User: A phenylalanine sits among charged and aliphatic side chains at a mostly helical site on the YgaB-like protein from Bacillales. How does this nanobody meet it?

Target: MAVFEELVGRQMKIMDKLLALQSDIERCQEFEKTLTALGEMEELEALQKEIACKKRELDEIQELFQKQTKQVIMTFQKLEEPSSL

Starting nanobody: QVQLVESGGGLVQPGGSLRLSCVASGFTLSDLIMNWFRQAPGKEREFVAGVYLSVGISYYADSVKGRFTVSRDDAKNTVYLQMNSLKPEDTGVYYCKRSDPGTADKLWGQGTQVTVSS

The two are predicted to dock like this:
């Protein structure tokens, strides 16, 4: 019970981070369109590097989310197994 | 009159901190891109950091990332640049720049001197 509840709590925190980072990337991409239209080249280059950094972070968090989801499912399945006796 | 006025520059030792202010007059900070640039003697003006105010995204040049932070105080109509862990290469005149996405209009301040030296 405590292990399963802890795993679920970790999963919820990772989901929050994933969704926040996805929202950040989308906002940065809208800003990128604005800087492109304004022709502000140094500003645009700096923002594009930030977007690339955030996309790499997103990949890492997505892998962690998938790994933790498997742990939650396997732990839940263990709790549902009939007693051996 | 529409203007930007920078302040807070000065002489500081390496590893020190300064906070620059950019006060907007004649307009309200909203839906604008506010940027900081700097120019060292004999060099071209270079981008340092900025924020798109309506979107709330801050972004930074590689040379200052992790050391500098852009912030704002809407009540004071002011944008700040917090500069930590200052290095001699951060020396220069720091300029505030407003870019208006709706008009493509651009406005520069007069600059404030920052000197990082032992």
């Amino acid at each position: 019970m405590a292990v399963f509840e802890e795993l679920v709590g970790r999963q919820m925190k990772i989901m929050d981070k994933l969704l926040a980072l996805q929202s950040d990337i989308e906002r940065c991409q809208e800003f990128e369109k604005t800087l492109t239209a304004l022709g502000e080249m140094e500003e645009l280059e700096a923002l594009q590097k930030e977007i690339a950094c955030k996309k790499r972070e997103l990949d890492e968090i997505q892998e962690l989310f998938q790994k933790q989801t498997k742990q939650v499912i396997m732990t839940f399945q263990k709790l549902e197994e009939p007693s051996s006796l | 009159q529409v203007q930007l006025v920078e302040s807070g520059g000065g002489l500081v030792q390496p590893g020190g901190s300064l906070r620059l202010s950019c006060v907007a007059s004649g307009f309200t900070l909203s839906d604008l891109i506010m940027n900081w640039f700097r120019q060292a003697p004999g060099k071209e003006r270079e981008f340092v950091a900025g924020v798109y105010l309506s979107v709330g995204i801050s972004y930074y040049a590689d040379s200052v990332k992790g050391r500098f932070t852009v912030s704002r105080d809407d009540a004071k109509n002011t944008v700040y640049l917090q500069m930590n862990s200052l290095k001699p290469e951060d020396t220069g005149v720091y300029y505030c720049k407003r870019s208006d996405p709706g008009t493509a209009d651009k406005l520069w301040g007069q600059g404030t001197q920052v000197t990082v030296s032992s």

Model: That residue, target F31, is surrounded by binder I33 in CDR1 and Y52, I57 and Y59 in CDR2. Nearby, binder lysines pair with target E40, E43 and E50. Numbering is sequential along each chain, not an antibody scheme. Every structure and effect on binding here is computed rather than measured.

User: Each step modifies the incumbent, the best binder so far. What about I to V at position 57, P to V at 101 and K to I at 106?

Model: Predicted affinity holds level. V57 keeps isoleucine's contacts with target R27, C28 and F31. In CDR3, V101 still meets target T34, while I106 loses the salt bridge to target E40, which seems dispensable here.

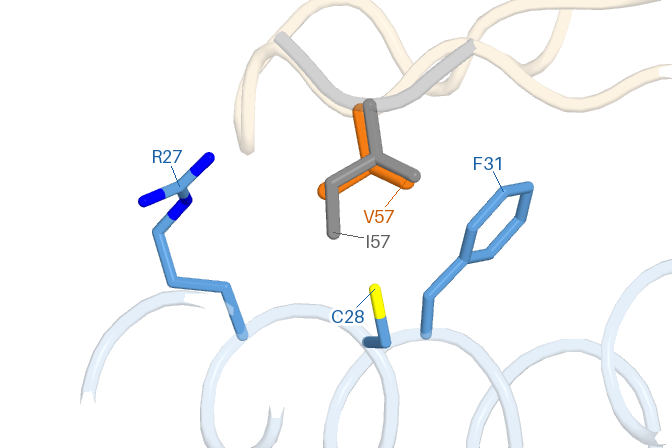
I to V at position 57, with the old side chain gray, the new orange, and target R27, C28 and F31 blue. Here and below, any dashes link polar atoms that lie close in one sampled model; the text counts only contacts that most of the models share.

User: Y to V at position 52, V to T at 55 and Y to R at 59?

Model: Predicted affinity falls sharply, with no reliable placement of the binder. Both tyrosines cover target F31 in the incumbent, so losing their rings together may cost too much packing.

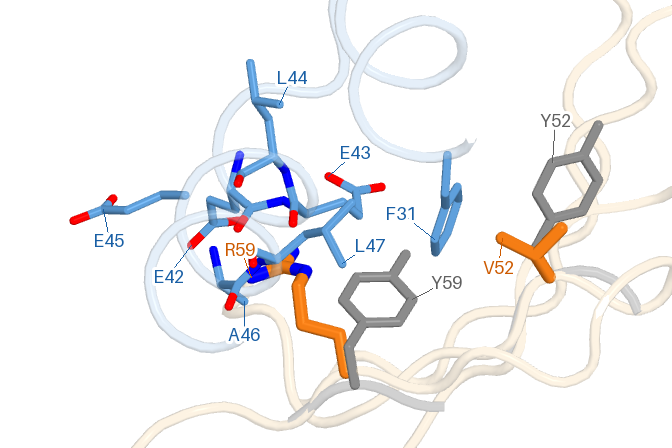
Y to R at 59 and Y to V at 52, overlaid on the incumbent's pose near target F31 and E43.

User: Y to W at position 52, I to D at 57 and K to H at 97?

Model: These substitutions are expected to hurt badly, and the pose is uncertain. Aspartate would bring charge against target F31, while histidine probably cannot keep K97's salt bridges to target E40 and E43.

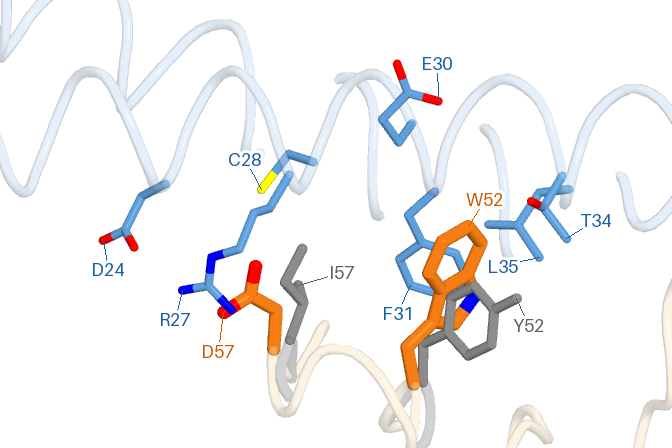
Y to W at 52 and I to D at 57, overlaid on the incumbent's pose near target R27 and F31.

User: Y to Q at position 52, I to V at 57 and K to L at 106?

Model: Predicted affinity drops steeply, leaving no trustworthy pose. Giving up both a ring against target F31 and a charge beside target E40 may be responsible.

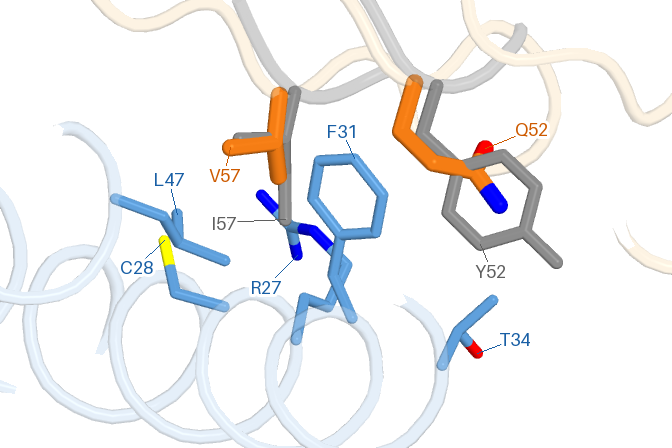
I to V at 57 and Y to Q at 52, near target F31 and T34.

User: V to L at position 55, S to T at 99 and A to G at 104?

Model: The prediction hardly moves. In CDR2, the longer L55 reaches target E30 and F31, but T99 loses serine's hydrogen bond to target E40, and packing thins elsewhere. Gains and losses may cancel.

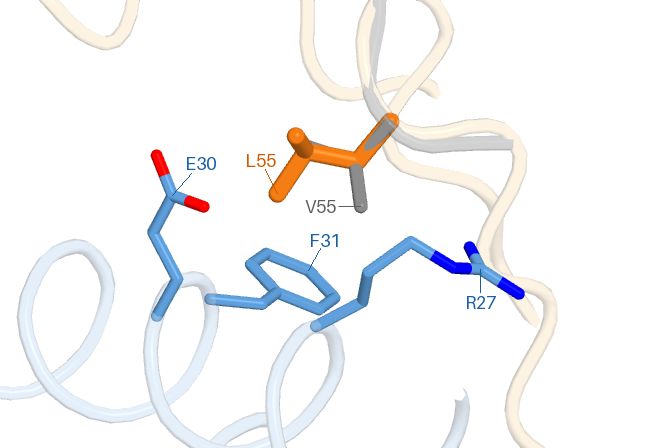
V to L at 55, near target R27, E30 and F31.

User: N to Y at position 35, I to L at 57 and K to H at 106?

Model: A large fall in affinity is predicted, without a dependable structure. Binder N35 lies at the fringe of target E40 and E43, where tyrosine might crowd the salt bridges.

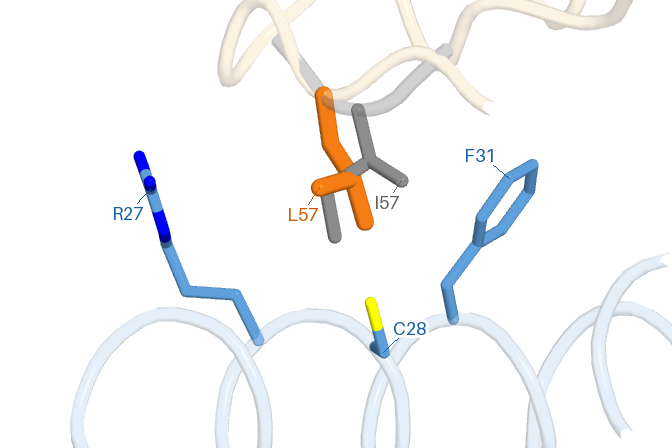
I to L at 57, near target R27, C28 and F31.

User: Y to W at position 52, A to G at 104 and K to E at 106?

Model: This step is expected to hurt greatly. The pose is unresolved, but glutamate could turn lysine's attraction to target E40 into repulsion.

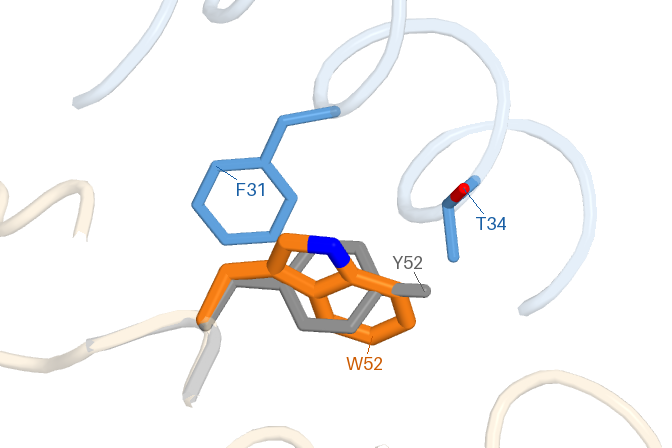
Y to W at 52, overlaid on the incumbent's pose near target F31 and T34.

User: V to L at position 55, G to D at 56 and A to G at 104?

Model: Predicted affinity rises, making this the incumbent. L55 keeps the backbone hydrogen bond to target R27 and shifts its packing to F31, while G104 only grazes target L38. Both substitutions also appear in a neutral step, so the difference lies in adding D56 or keeping S99. D56 might attract the positive R27, though they scarcely touch.

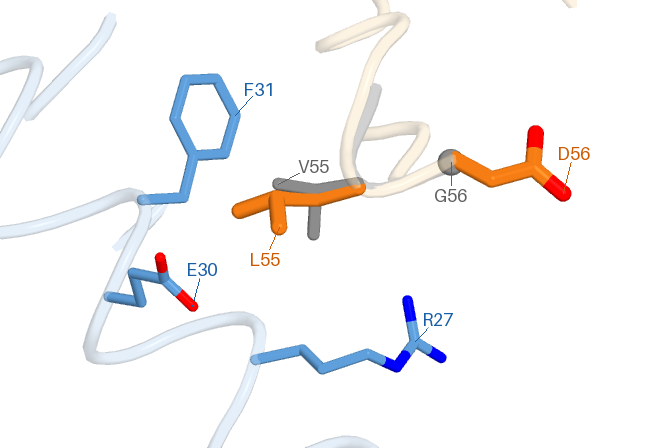
V to L at 55 and G to D at 56, near target R27 and F31.

User: I to V at position 57, S to T at 58 and S to T at 99?

Model: These are expected to help, and all carry forward. V57 keeps its partners, T58 has no steady one, and framework F47 gains a backbone hydrogen bond to target E42. Hydrogen bonds to target E40 and E43 disappear, along with some CDR3 packing, so contacts explain the gain poorly.

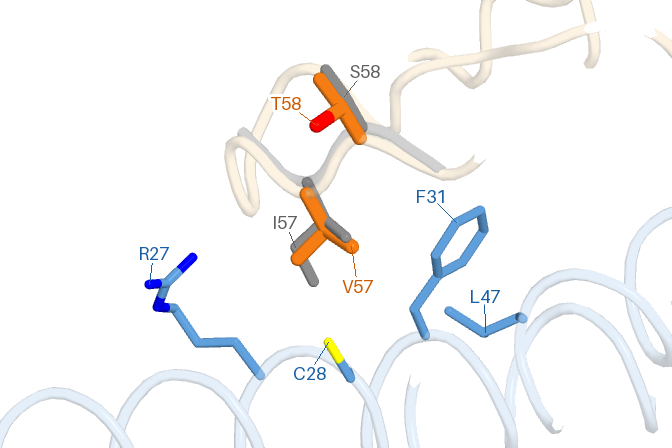
I to V at 57 and S to T at 58, near target C28 and F31.

User: D to Q at position 56, V to W at 57 and D to F at 100?

Model: Predicted affinity plunges, and no convincing pose emerges. Tryptophan may be too large for valine's place against target R27, C28 and F31.

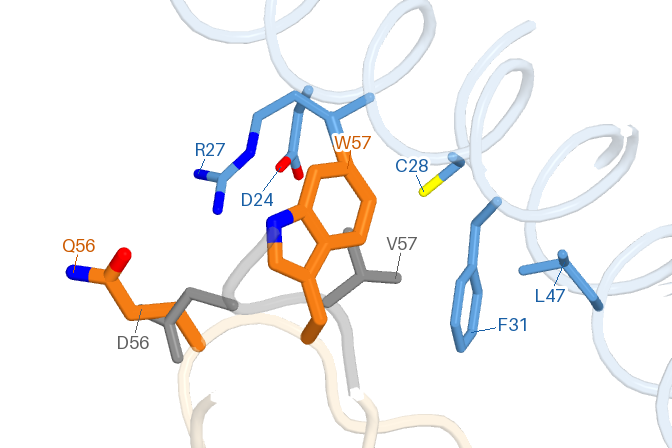
V to W at 57 and D to Q at 56, near target R27, C28 and F31.

User: I to M at position 33, L to N at 55 and Y to K at 59?

Model: Computed affinity falls far, with placement uncertain. All three incumbent residues touch target F31, whose ring probably suits asparagine and lysine poorly.

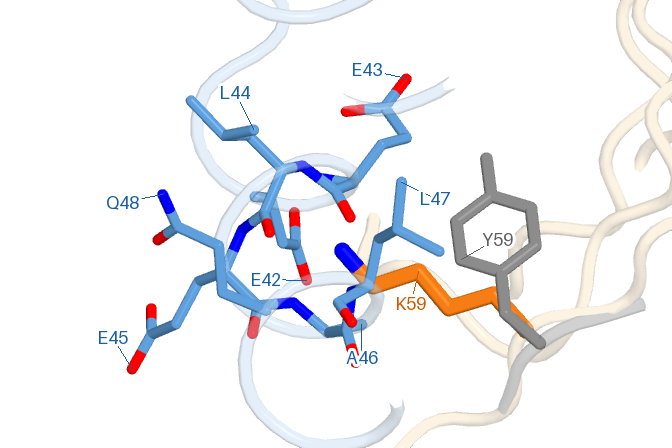
Y to K at 59, overlaid on the incumbent's pose near target E43, A46 and L47.

User: I to L at position 33, D to G at 56 and Y to W at 59?

Model: The expected loss is large. L33 still meets target F31, and W59 even adds target L35 and a hydrogen bond to E43's backbone. Binder Y52 leaves target T34 and the charge at 56 goes, but contacts alone do not explain the loss.

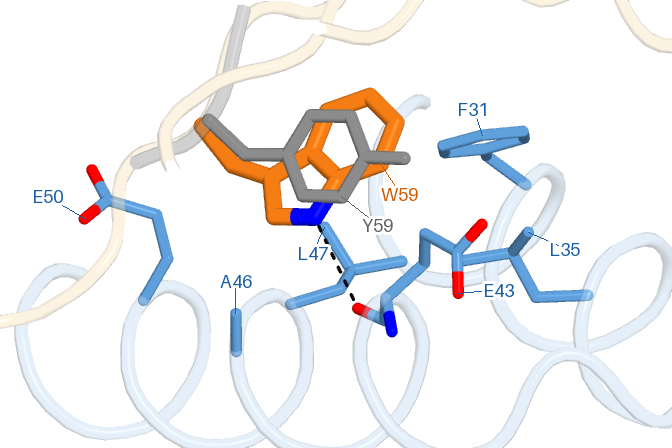
Y to W at 59, near target F31, L35 and E43.

User: N to H at position 35, V to L at 57 and Y to I at 59?

Model: Predicted affinity falls heavily. L57 keeps valine's partners, but I59 misses target A46. H35 hydrogen-bonds to target E43 while binder K97 loses its salt bridge there, plausibly a poor trade.

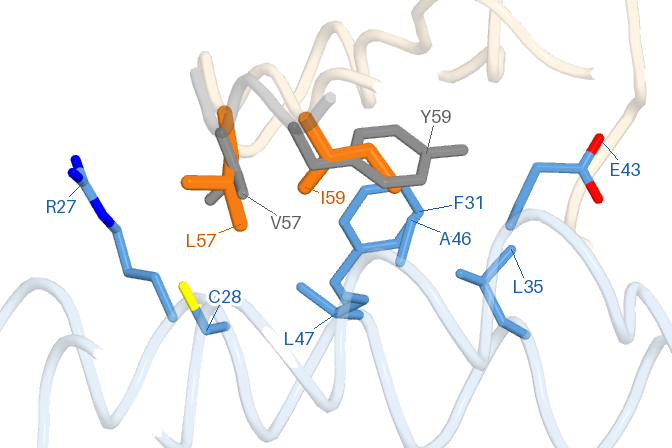
Y to I at 59 and V to L at 57, near target F31, A46 and L47.

User: N to D at position 35, Y to F at 59 and D to E at 100?

Model: This is expected to hurt. F59 retains tyrosine's contacts and E100 stays peripheral. D35 puts a negative charge beside target E43, making repulsion a likely cause.

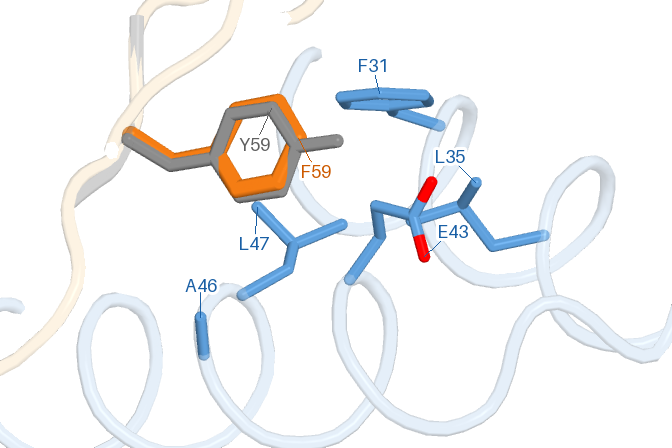
Y to F at 59, near target F31, E43 and L47.

User: L to V at position 55, V to I at 57 and P to A at 101?

Model: Modelled affinity falls. I57 and A101 change little locally, but the shorter V55 loses target E30, F31 and the backbone bond to R27. Binder Y52 and Y59 also shed packing, suggesting a looser CDR2 fit.

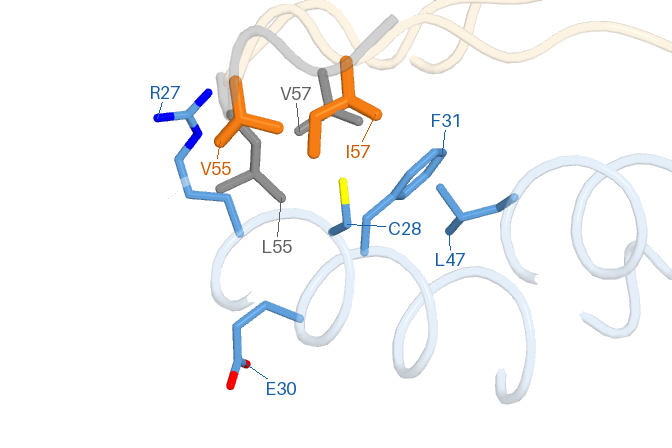
V to I at 57 and L to V at 55, near target R27, E30 and F31.

User: Y to Q at position 52, L to M at 55 and P to V at 101?

Model: Weaker binding is predicted. M55 preserves leucine's contacts, whereas Q52 keeps target F31 but loses T34, and V101 no longer brushes target L38. No single cause stands out.

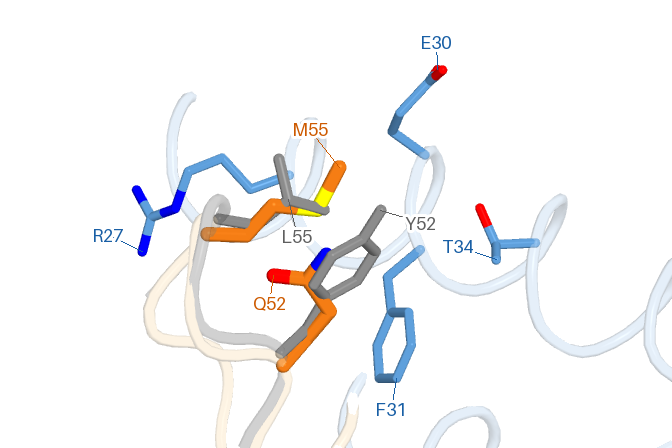
L to M at 55 and Y to Q at 52, near target F31 and T34.

User: I to F at position 33, V to W at 57 and Y to W at 59?

Model: These are expected to hurt severely, and yield no credible pose. Enlarging three neighbours of target F31 probably overfills the space.

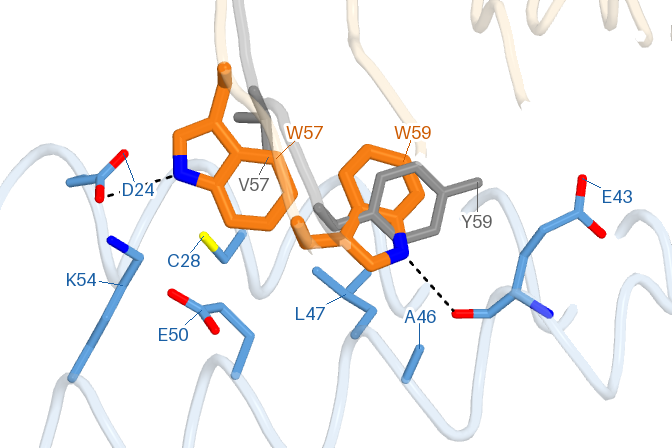
V to W at 57 and Y to W at 59, near target C28, A46 and L47.

User: I to D at position 33, Y to D at 52 and K to H at 106?

Model: Predicted affinity falls a long way, with the arrangement in doubt. Burying aspartates against target F31 is likely costly, and histidine may weaken the pairing with target E40.

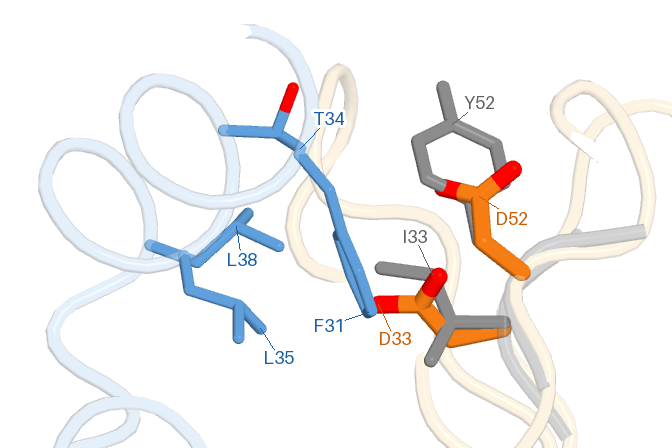
I to D at 33 and Y to D at 52, overlaid on the incumbent's pose near target F31 and T34.

User: Y to N at position 52, G to E at 102 and T to R at 103?

Model: Predicted affinity rises, and this becomes the incumbent. N52 keeps target F31 but loses T34, while E102 and R103 make no lasting target contact. The gain is unexplained by contacts, though it suggests 52 need not be aromatic.

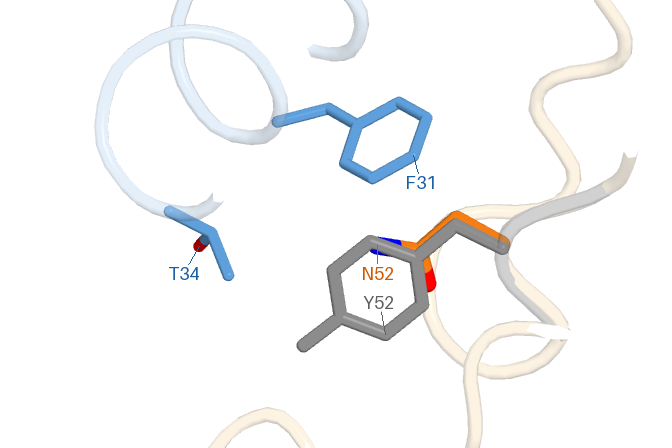
Y to N at 52, near target F31 and T34.

User: Which design is best overall?

Model: This incumbent, with predicted affinity far above the start and a moderately confident interface. It carries N52, L55, D56, V57, T58, T99, E102, R103 and G104.

Final sequence: QVQLVESGGGLVQPGGSLRLSCVASGFTLSDLIMNWFRQAPGKEREFVAGVNLSLDVTYYADSVKGRFTVSRDDAKNTVYLQMNSLKPEDTGVYYCKRTDPERGDKLWGQGTQVTVSS

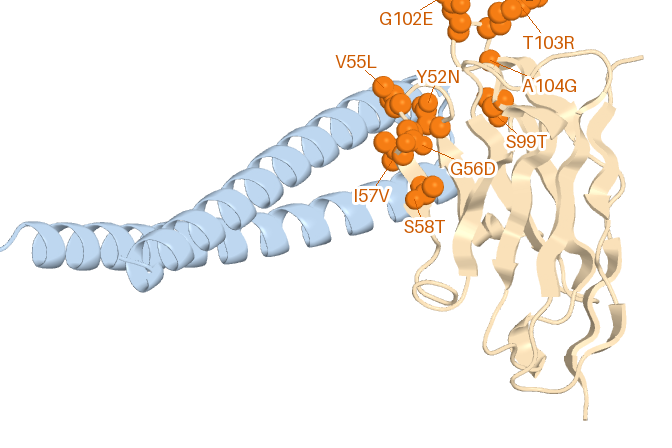
The final complex, with target pale blue, binder pale orange and changed side chains as orange spheres.

User: What does this target want from a binder?

Model: Substitutions come in groups, so individual preferences are inferred. The predictions favor surrounding target F31 with aliphatic side chains at binder I33, L55 and V57, tyrosine at 59, and a neutral residue at 52, where asparagine suffices. Framework F37 and F47 add aromatic packing around target E43.

They also favor complementary charges: binder K97 with target E40 and E43, binder K65 with target E50, binder D62 with target K49 and, less critically, binder K106 with target E40. They disfavor charges against F31, tryptophan at 52, 57 or 59, bulk at 35, and acids at 35 or 106 facing the target's glutamates.